The target is CaiE, a protein of the carnitine operon in Gammaproteobacteria; the sequence used here may represent just one domain. Its binding site combines a largely hydrophobic helix near the N-terminus, the loops that follow it, and the C-terminal end of the chain.

The target sequence is: MSYLTAIFYFFFMVITMNTLLRPYLGIYPSINARVFIDPSSVVIGDVRIADDVSIWPLSVLRGDVNYISIGARTNIQDGSVLHVTHKSASNPEGNPLIIGEDVTIGHKVMLHGCTIGNRVLVGMGSIVIDGAIVEDDVILGANSLVTQGKRLESGYLYTGSPAKAIRKLTDAELSHLRYSANNYVEWKNNYLASDNM

The starting design, a 90-residue minibinder with three helices, is: STEAERDKALTEATIPVLREIIKAKGKGYLYVLSHNSDRVYAKQKRELLQQIAAVDDPDGPEAKELRLILDATRRAYNAMKEAIRILLAE

Predicted complex (target, then binder):
């Protein structure tokens, strides 16, 4: 392979690479630095992905009828589904899906038109729906349901269907929220350096 | 230097190609190309380093050719990233 052929081969592979990063009405996902997106995950439309975010296999992020915003170092784990609420006469702005920094979204979580703050753990299998607000520094236990419009207050452990406040988080649990996010940043960096891409 | 002049020329040659692509797909597609560039480069670099490590004579012509291909690949990657940075800043 010649020097010039190597240059053209690189450009060809980049331009022709098949991805599940797809537009909606001409709008593509906005992807910042050091982001990992597994090739099996589908990302559509107005999805705004900050630095060091990781999106793990078989996830669906669909920012078509509103936008999705994901803060730095947040991880979206395997099989999760993220969608938004359309604009209507009864809800003129709809509900975007807004997720802050250092958030861990566990396996098979469903998020629909909600707002999640910083340093939150959403336990695997949980459902958080339209208009719900999860404040900073919250742990939501596995298989929990946060119903429409509910607010989960900072500093608490919530669990159940519907989710209820159980107790305040310990200092160790609060520290773990950032530790969890940092672990996924390290782990996605290993994926970015490996043959799994 | 001559190396810097070649890198700048490659970036400048890349920009009009990307302009044509984003005319069809929109400026936001530059984020997809940037992500794809990172993935393609990581894979090609890893494969070339493995091939270099497998060569019997590390100072022989095969190893030298593979190192030239790796250098070309790295410069193409850097030119793509720089062209994208320039176009996003416009």

All structures and binding effects here come from computation, not experiment. Each variant is built from and compared with the best design so far, called the reference. Substitutions always refer to the binder.

What happens when R39I and A76L enter the starting design? The binder's Arg39, in helix 2, lies against the target's Met17, Pro39 and Met197, while its Ala76, in helix 3, meets the target's Ile7, Phe10 and Phe11. Predicted binding is essentially unchanged, and the reference stays. Each new side chain keeps most of these partners, with isoleucine losing the proline and leucine losing Phe11, so the added hydrophobicity seems to buy little.

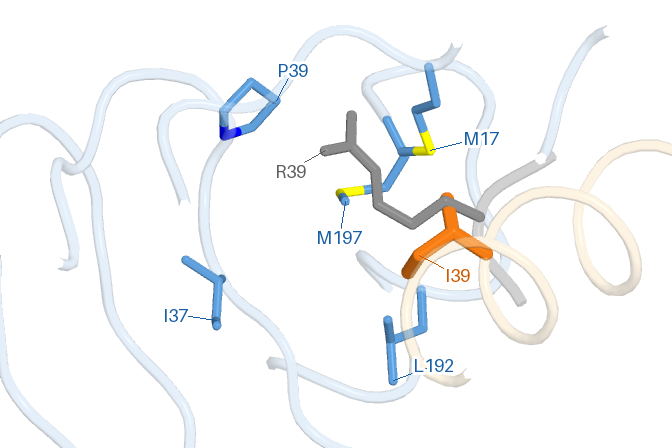
R39I is shown with the old side chain in gray, the new one in orange, and target residues including Met17, Pro39 and Met197 in blue. Each close-up shows one of several predicted models, with close polar atoms joined by dashes; the text goes by what most predictions agree on, which may be fewer bonds.

How does the pair H35Y and I69L fare? The binder's His35 sits among the target's Leu21, Ile31 and Ile37, and its Ile69 touches the target's Met1. The variant is predicted to boost binding and becomes the reference. Tyr35 keeps all three hydrophobic neighbors and adds a hydrogen bond to the backbone of target Ile37, whereas Leu69 only grazes the target. The tyrosine is the likelier contributor, since its ring suits a greasy patch and its hydroxyl can reach a polar partner.

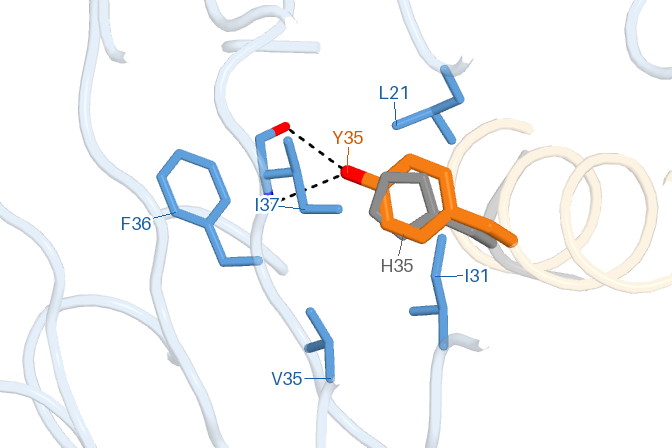
H35Y is shown with the target's Leu21, Ile31 and Ile37.

What follows from I21A with Y77F? The binder's Ile21, in helix 1, rests on the target's Ile15, and its Tyr77 on the target's Phe10. Together they are predicted to diminish binding. Phe77 preserves the aromatic contact, but Ala21 has no lasting partner and the binder shifts position. Shortening the isoleucine may remove a support for the original placement.

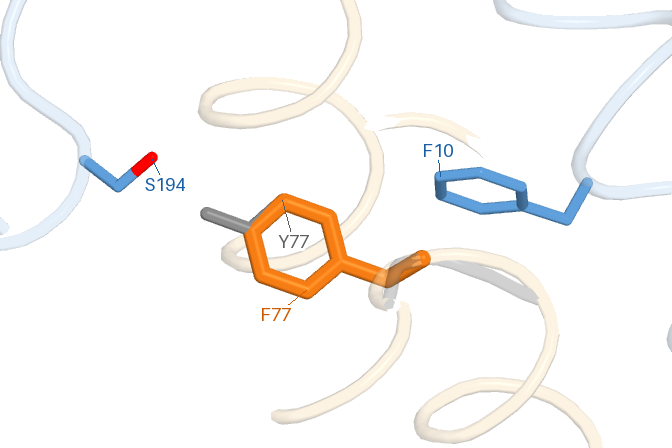
Y77F is shown near the target's Phe10, with the old binder overlaid on the new pose.

What do S37W, Q44F and D71M do together? The binder's Ser37 touches target Val14, its Gln44 meets target Tyr9 and Phe10, and its Asp71 hydrogen-bonds to target Tyr3. This set is predicted to diminish binding sharply. Trp37 lies against the target's Phe10 and Met13 instead, Phe44 retains only Tyr9, and Met71 makes no stable contact. The binder moves, perhaps because tryptophan is too bulky for a place that held serine.

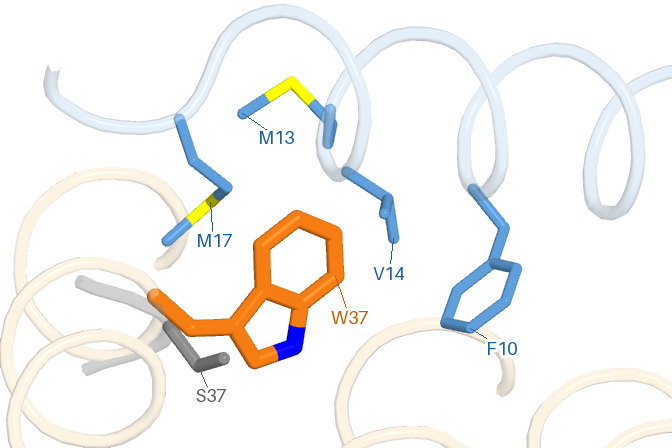
S37W is shown with the target's Phe10, Met13 and Val14, the old binder overlaid on the new pose.

Where do Y35Q, L68F and R75L lead? The binder's Tyr35 has its three hydrophobic neighbors and backbone bond, while its Leu68 and Arg75 only brush target Tyr3 in this reference. The variant is predicted to diminish binding greatly. Phe68 and Leu75 both settle against that target tyrosine, but Gln35 keeps only target Leu21. The lost ring and hydrogen bond probably outweigh the gains along helix 3.

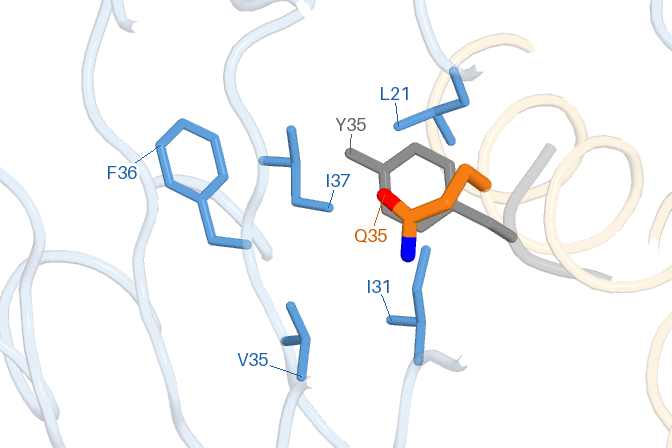
Y35Q is shown beside the target's Leu21, Ile31 and Ile37.

What about K25L, G28F, K43L and E65Q? The binder's Lys25 and Gly28 skim the target's Tyr28, its Lys43 leans on target Met197, and its Glu65 has no regular partner. The combination is predicted to diminish binding substantially. Leu25 and Phe28 remain marginal, and Leu43 loses contact, although Gln65 bonds to the backbone of target Met1. A weaker hold on the target's C-terminus may contribute, but the contacts do not account for so large a drop.

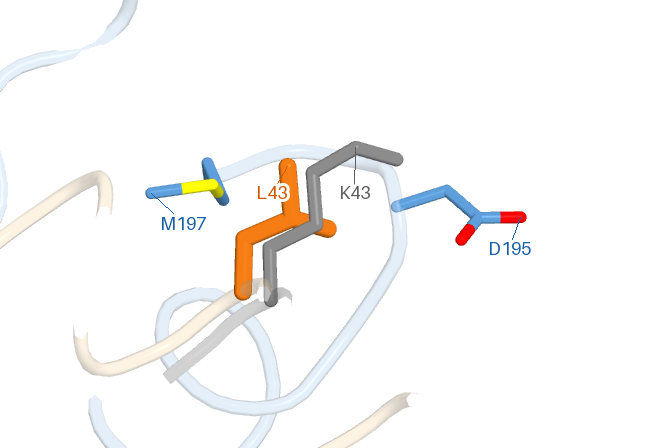
K43L is shown with the target's Asp195 and Met197.

How does R39I behave when paired with K43I? In this reference the binder's Arg39 touches the target's Met17, Leu192 and Met197 and bonds to the Leu192 backbone; its Lys43 also meets Met197. The pair is predicted to diminish binding. Ile39 retains only target Met17, and Ile43 has no consistent partner. Since R39I was tolerated earlier with Lys43 present, removing both long, positive side chains may be what loosens the target's tail.

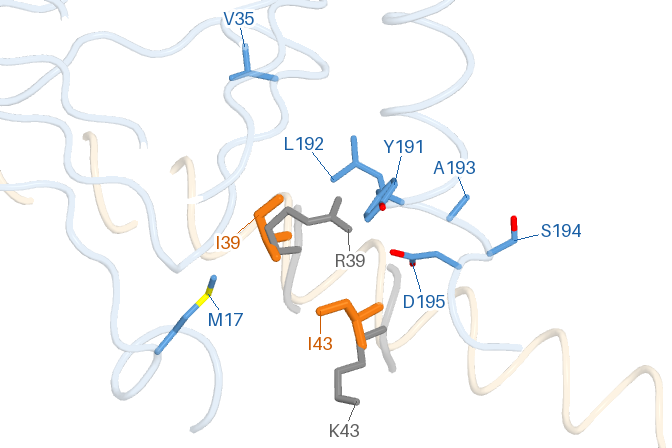
R39I and K43I are shown with target residues including Met17, Leu192 and Asp195.

What is the effect of Y35K with M80S? The binder's Tyr35 occupies the patch around target Ile31 and Ile37, and its Met80 touches target Val14. These substitutions are predicted to diminish binding severely. Lys35 makes only glancing contacts and no backbone bond, while Ser80 meets target Phe11 instead. A flexible, charged side chain is probably a poor replacement for a ring here, though shrinking the methionine may also matter.

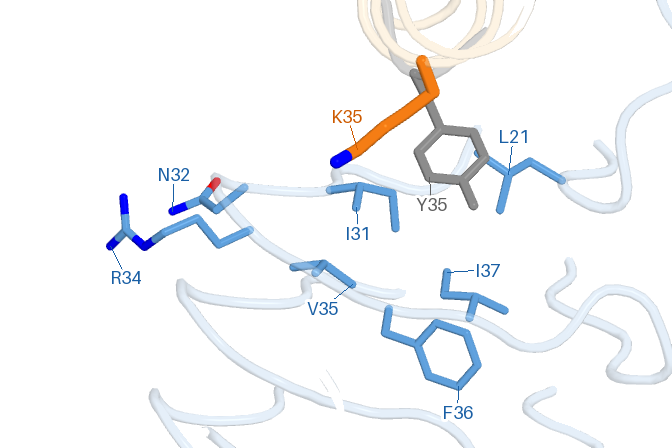
Y35K is shown among target residues including Leu21, Ile31 and Val35.

What comes of E3A, N36R, S37A and L68S? The binder's Asn36 touches target Val14 and Met17 and bonds to the Val14 backbone. Its Ser37 also meets Val14, its Leu68 grazes target Tyr3, and its Glu3 has no steady partner. The set is predicted to boost binding, and all four carry into the new reference. Arg36 hydrogen-bonds to the target's Thr19 and the backbones of Ile15 and Met17, while the other three keep much the same contacts. The likely gain is a long, positive donor reaching the end of the target helix, where backbone carbonyls often lack partners.

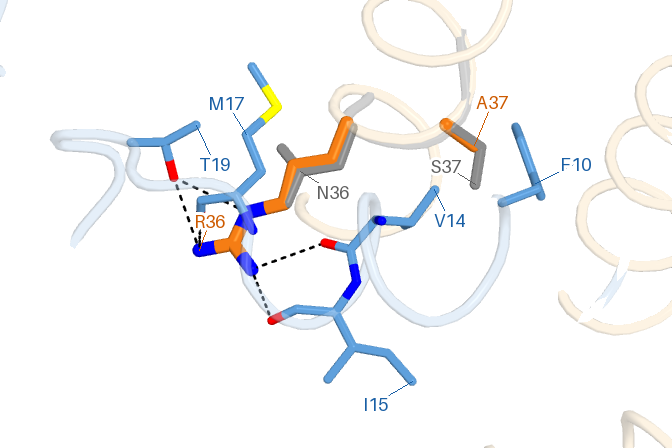
N36R and S37A are shown with the target's Val14, Ile15, Met17 and Thr19.

How does the design respond to G28H and Y29Q? The binder's Gly28 lightly touches the target's Tyr28 and Pro29, and its Tyr29 lies against that same target tyrosine. The pair is predicted to diminish binding markedly. Both new residues contact target Tyr28, and Gln29 even hydrogen-bonds to it, so the contacts alone do not explain the loss. The binder's aromatic ring may be worth more than a polar bond.

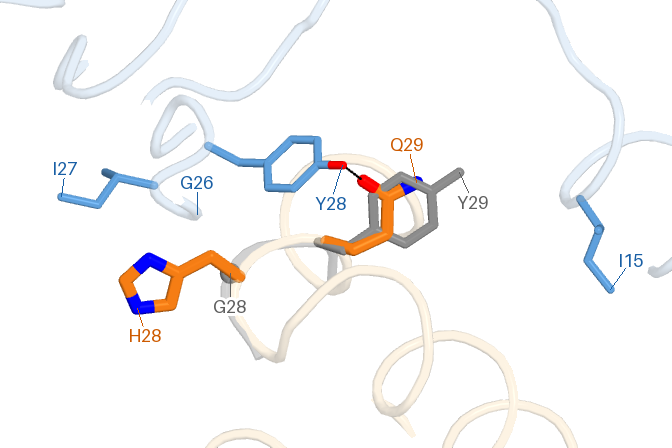
G28H and Y29Q are shown near the target's Ile27 and Tyr28.

And what of G28W with A76F? The binder's Gly28 is at the edge of the target's Tyr28 and Pro29, while its Ala76 faces target Ile7, Phe10 and Phe11. Predicted binding holds about level, so neither is kept. Trp28 rests on the target tyrosine and Phe76 keeps all three neighbors, but contacts lapse elsewhere, including binder Leu10 with target Ile7. Both positions apparently accept bulk without a net reward.

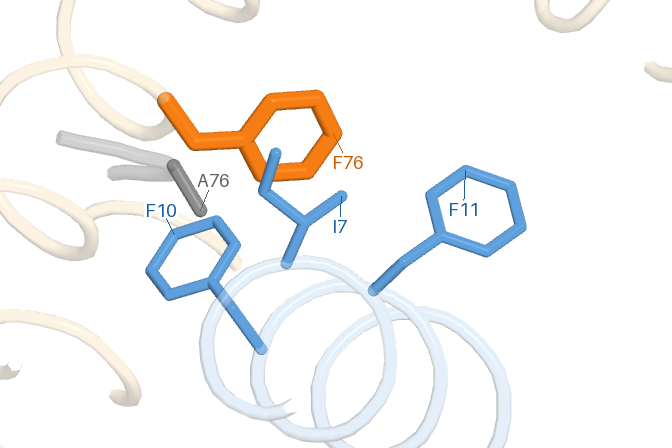
A76F is shown against the target's Ile7, Phe10 and Phe11.

What happens with Y35I, R39Y and V40Y? The binder's Tyr35 bonds to the target's Ile37 backbone, its Arg39 spans target Met17, Leu192 and Met197, and its Val40 touches target Phe10, Met13 and Val14. The trio is predicted to diminish binding heavily. Tyr40 keeps the same partners, but Ile35 loses target Ile37, and Tyr39 leaves the target's tail for Leu20 and Pro39. Hydrophobicity alone seems insufficient at position 35, although the changes cannot be separated.

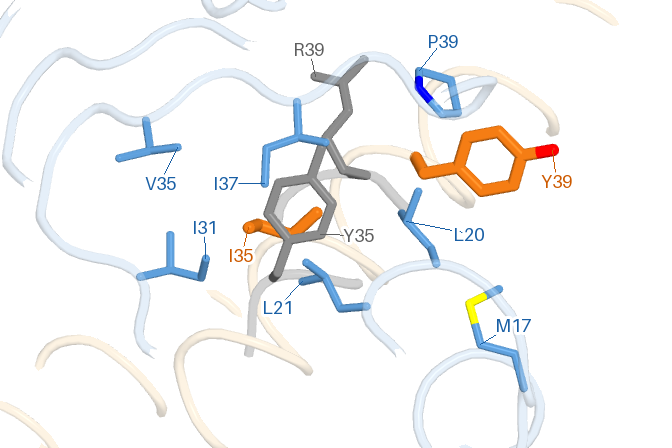
R39Y and Y35I are shown with target residues including Met17, Leu20, Ile31 and Ile37.

How do Y29E, Y41F, D71E and A76V work out? The binder's Tyr29 meets target Tyr28, its Tyr41 meets target Phe10, its Asp71 bonds to target Tyr3, and its Ala76 faces target Ile7, Phe10 and Phe11. They are predicted to diminish binding. Phe41 and Val76 keep their partners, Glu71 disengages, and Glu29 adds a hydrogen bond to target Tyr28. Once more, trading the ring at position 29 for a polar group is a plausible cost.

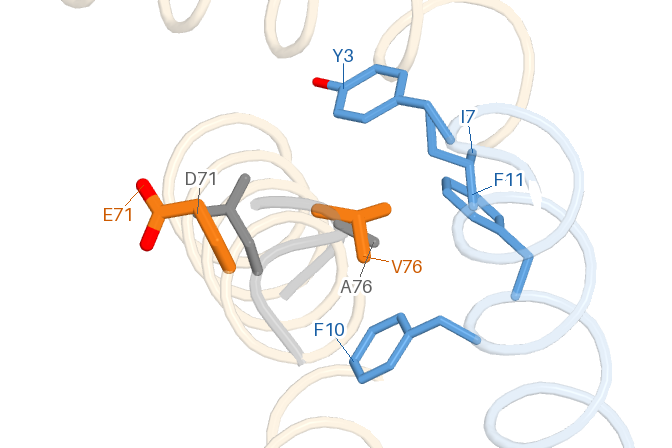
A76V and D71E are shown with the target's Tyr3, Ile7, Phe10 and Phe11.

What results from T14E, V32I, R36Y and R39H? The binder's Thr14 touches target Phe11, and its Val32 touches target Leu21 and Tyr28. Its Arg36 bonds around the target helix's end, and its Arg39 reaches the target's tail. This variant is predicted to diminish binding steeply. Glu14 keeps its partner, but the binder shifts: Ile32 moves to target Ile37, Tyr36 makes none of the former hydrogen bonds, and His39 retains only target Met17. Rings probably cannot reproduce the arginines' reach and bonding.

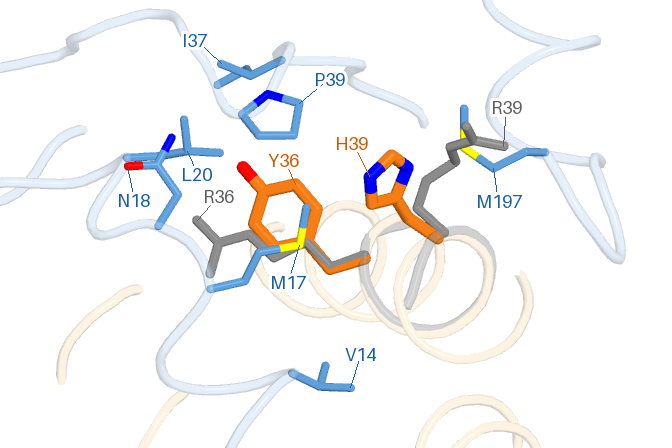
R36Y and R39H are shown with target residues including Met17, Asn18 and Pro39, the old binder overlaid on the new pose.

What do Y35N, A37S and A72G bring? The binder's Tyr35 contacts target Leu21, Ile31 and Ile37, its Ala37 touches target Val14, and its Ala72 meets target Tyr3. The three are predicted to diminish binding by a wide margin. Asn35 loses target Ile37 and the backbone bond, while Ser37 and Gly72 make only faint contacts. Asparagine is probably too short, and glycine may also destabilize helix 3.

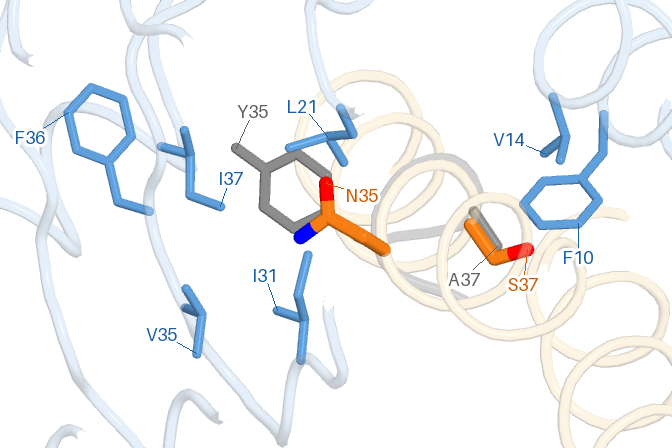
Y35N and A37S are shown with target residues including Val14, Leu21 and Ile37.

How does Y77F fare alongside R75E? The binder's Tyr77 touches target Phe10, and its Arg75 hydrogen-bonds to target Tyr3. Predicted binding scarcely changes, and the reference stands. Glu75 also bonds to the target tyrosine, whose hydroxyl can donate or accept, and Phe77 keeps its contact, though the binder's Asp71 loses its bond. This tolerance of Y77F suggests that I21A caused the earlier decline.

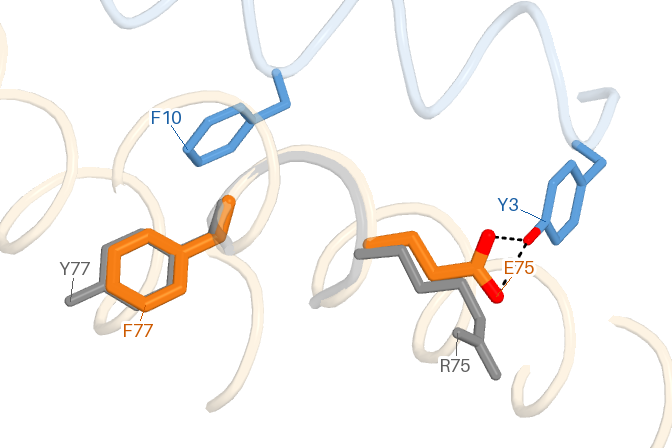
Y77F and R75E are shown with the target's Tyr3 and Phe10.

What is the outcome of Y31T, R36K and Q44D? The binder's Tyr31 lies against target Ser30, its Arg36 bonds to target Ile15, Met17 and Thr19, and its Gln44 touches target Tyr9 and Phe10. The set is predicted to boost binding and becomes the reference. Thr31 bonds to the backbone of target Pro29, Lys36 bonds to the backbones of target Val14, Ile15 and Met17, and Asp44 largely withdraws. Lysine's compact ammonium group may fit the carbonyls well, though no single substitution can be credited.

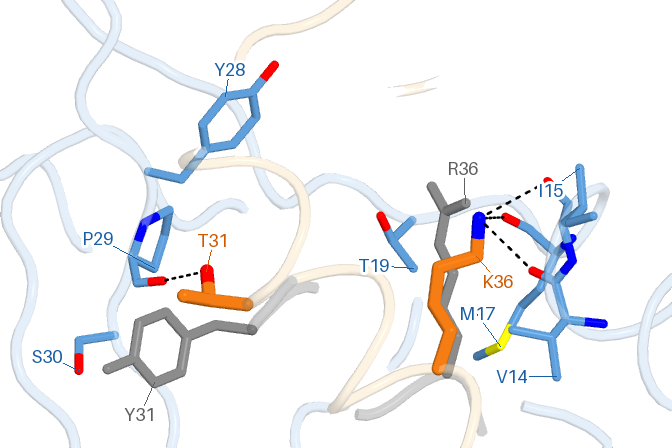
R36K and Y31T are shown with target residues including Val14, Ile15, Met17 and Pro29.

This variant is the best overall, with a confidently modelled interface and far better predicted binding than the starting design. It carries E3A, Y31T, H35Y, N36K, S37A, Q44D, L68S and I69L.

Its sequence is: STAAERDKALTEATIPVLREIIKAKGKGYLTVLSYKADRVYAKDKRELLQQIAAVDDPDGPEAKELRSLLDATRRAYNAMKEAIRILLAE

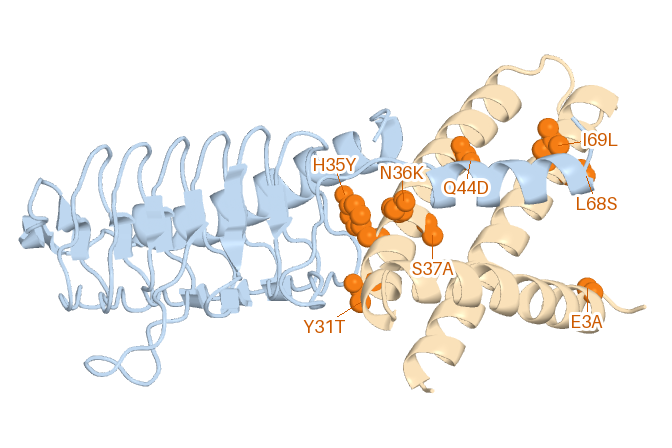
The final complex shows the target in pale blue, the binder in pale orange, and side chains that differ from the start as orange spheres.

For this target, the predictions favor a binder that covers hydrophobic surfaces while hydrogen-bonding to exposed backbone, with helix 2 carrying much of the interface. Binder position 35 favors tyrosine against the target's Leu21, Ile31 and Ile37; every variant that replaced it fared much worse, though always alongside other changes. Position 36 favors lysine or arginine at the end of the target helix, and threonine at 31 can add another backbone bond. Long, positive side chains at binder positions 39 and 43 appear to suit the target's C-terminus.

The predictions also favor keeping the binder's Ile21 and Tyr29, a small residue at 37, and the hydrophobic cover that its Val40, Ala76 and Met80 give the target helix. Binder positions 75 to 77 tolerate some variation without evident gain. The changes to avoid are those that crowd position 37, put a polar side chain in place of the ring at 29 or 35, or give up long hydrogen-bond donors for hydrophobic bulk.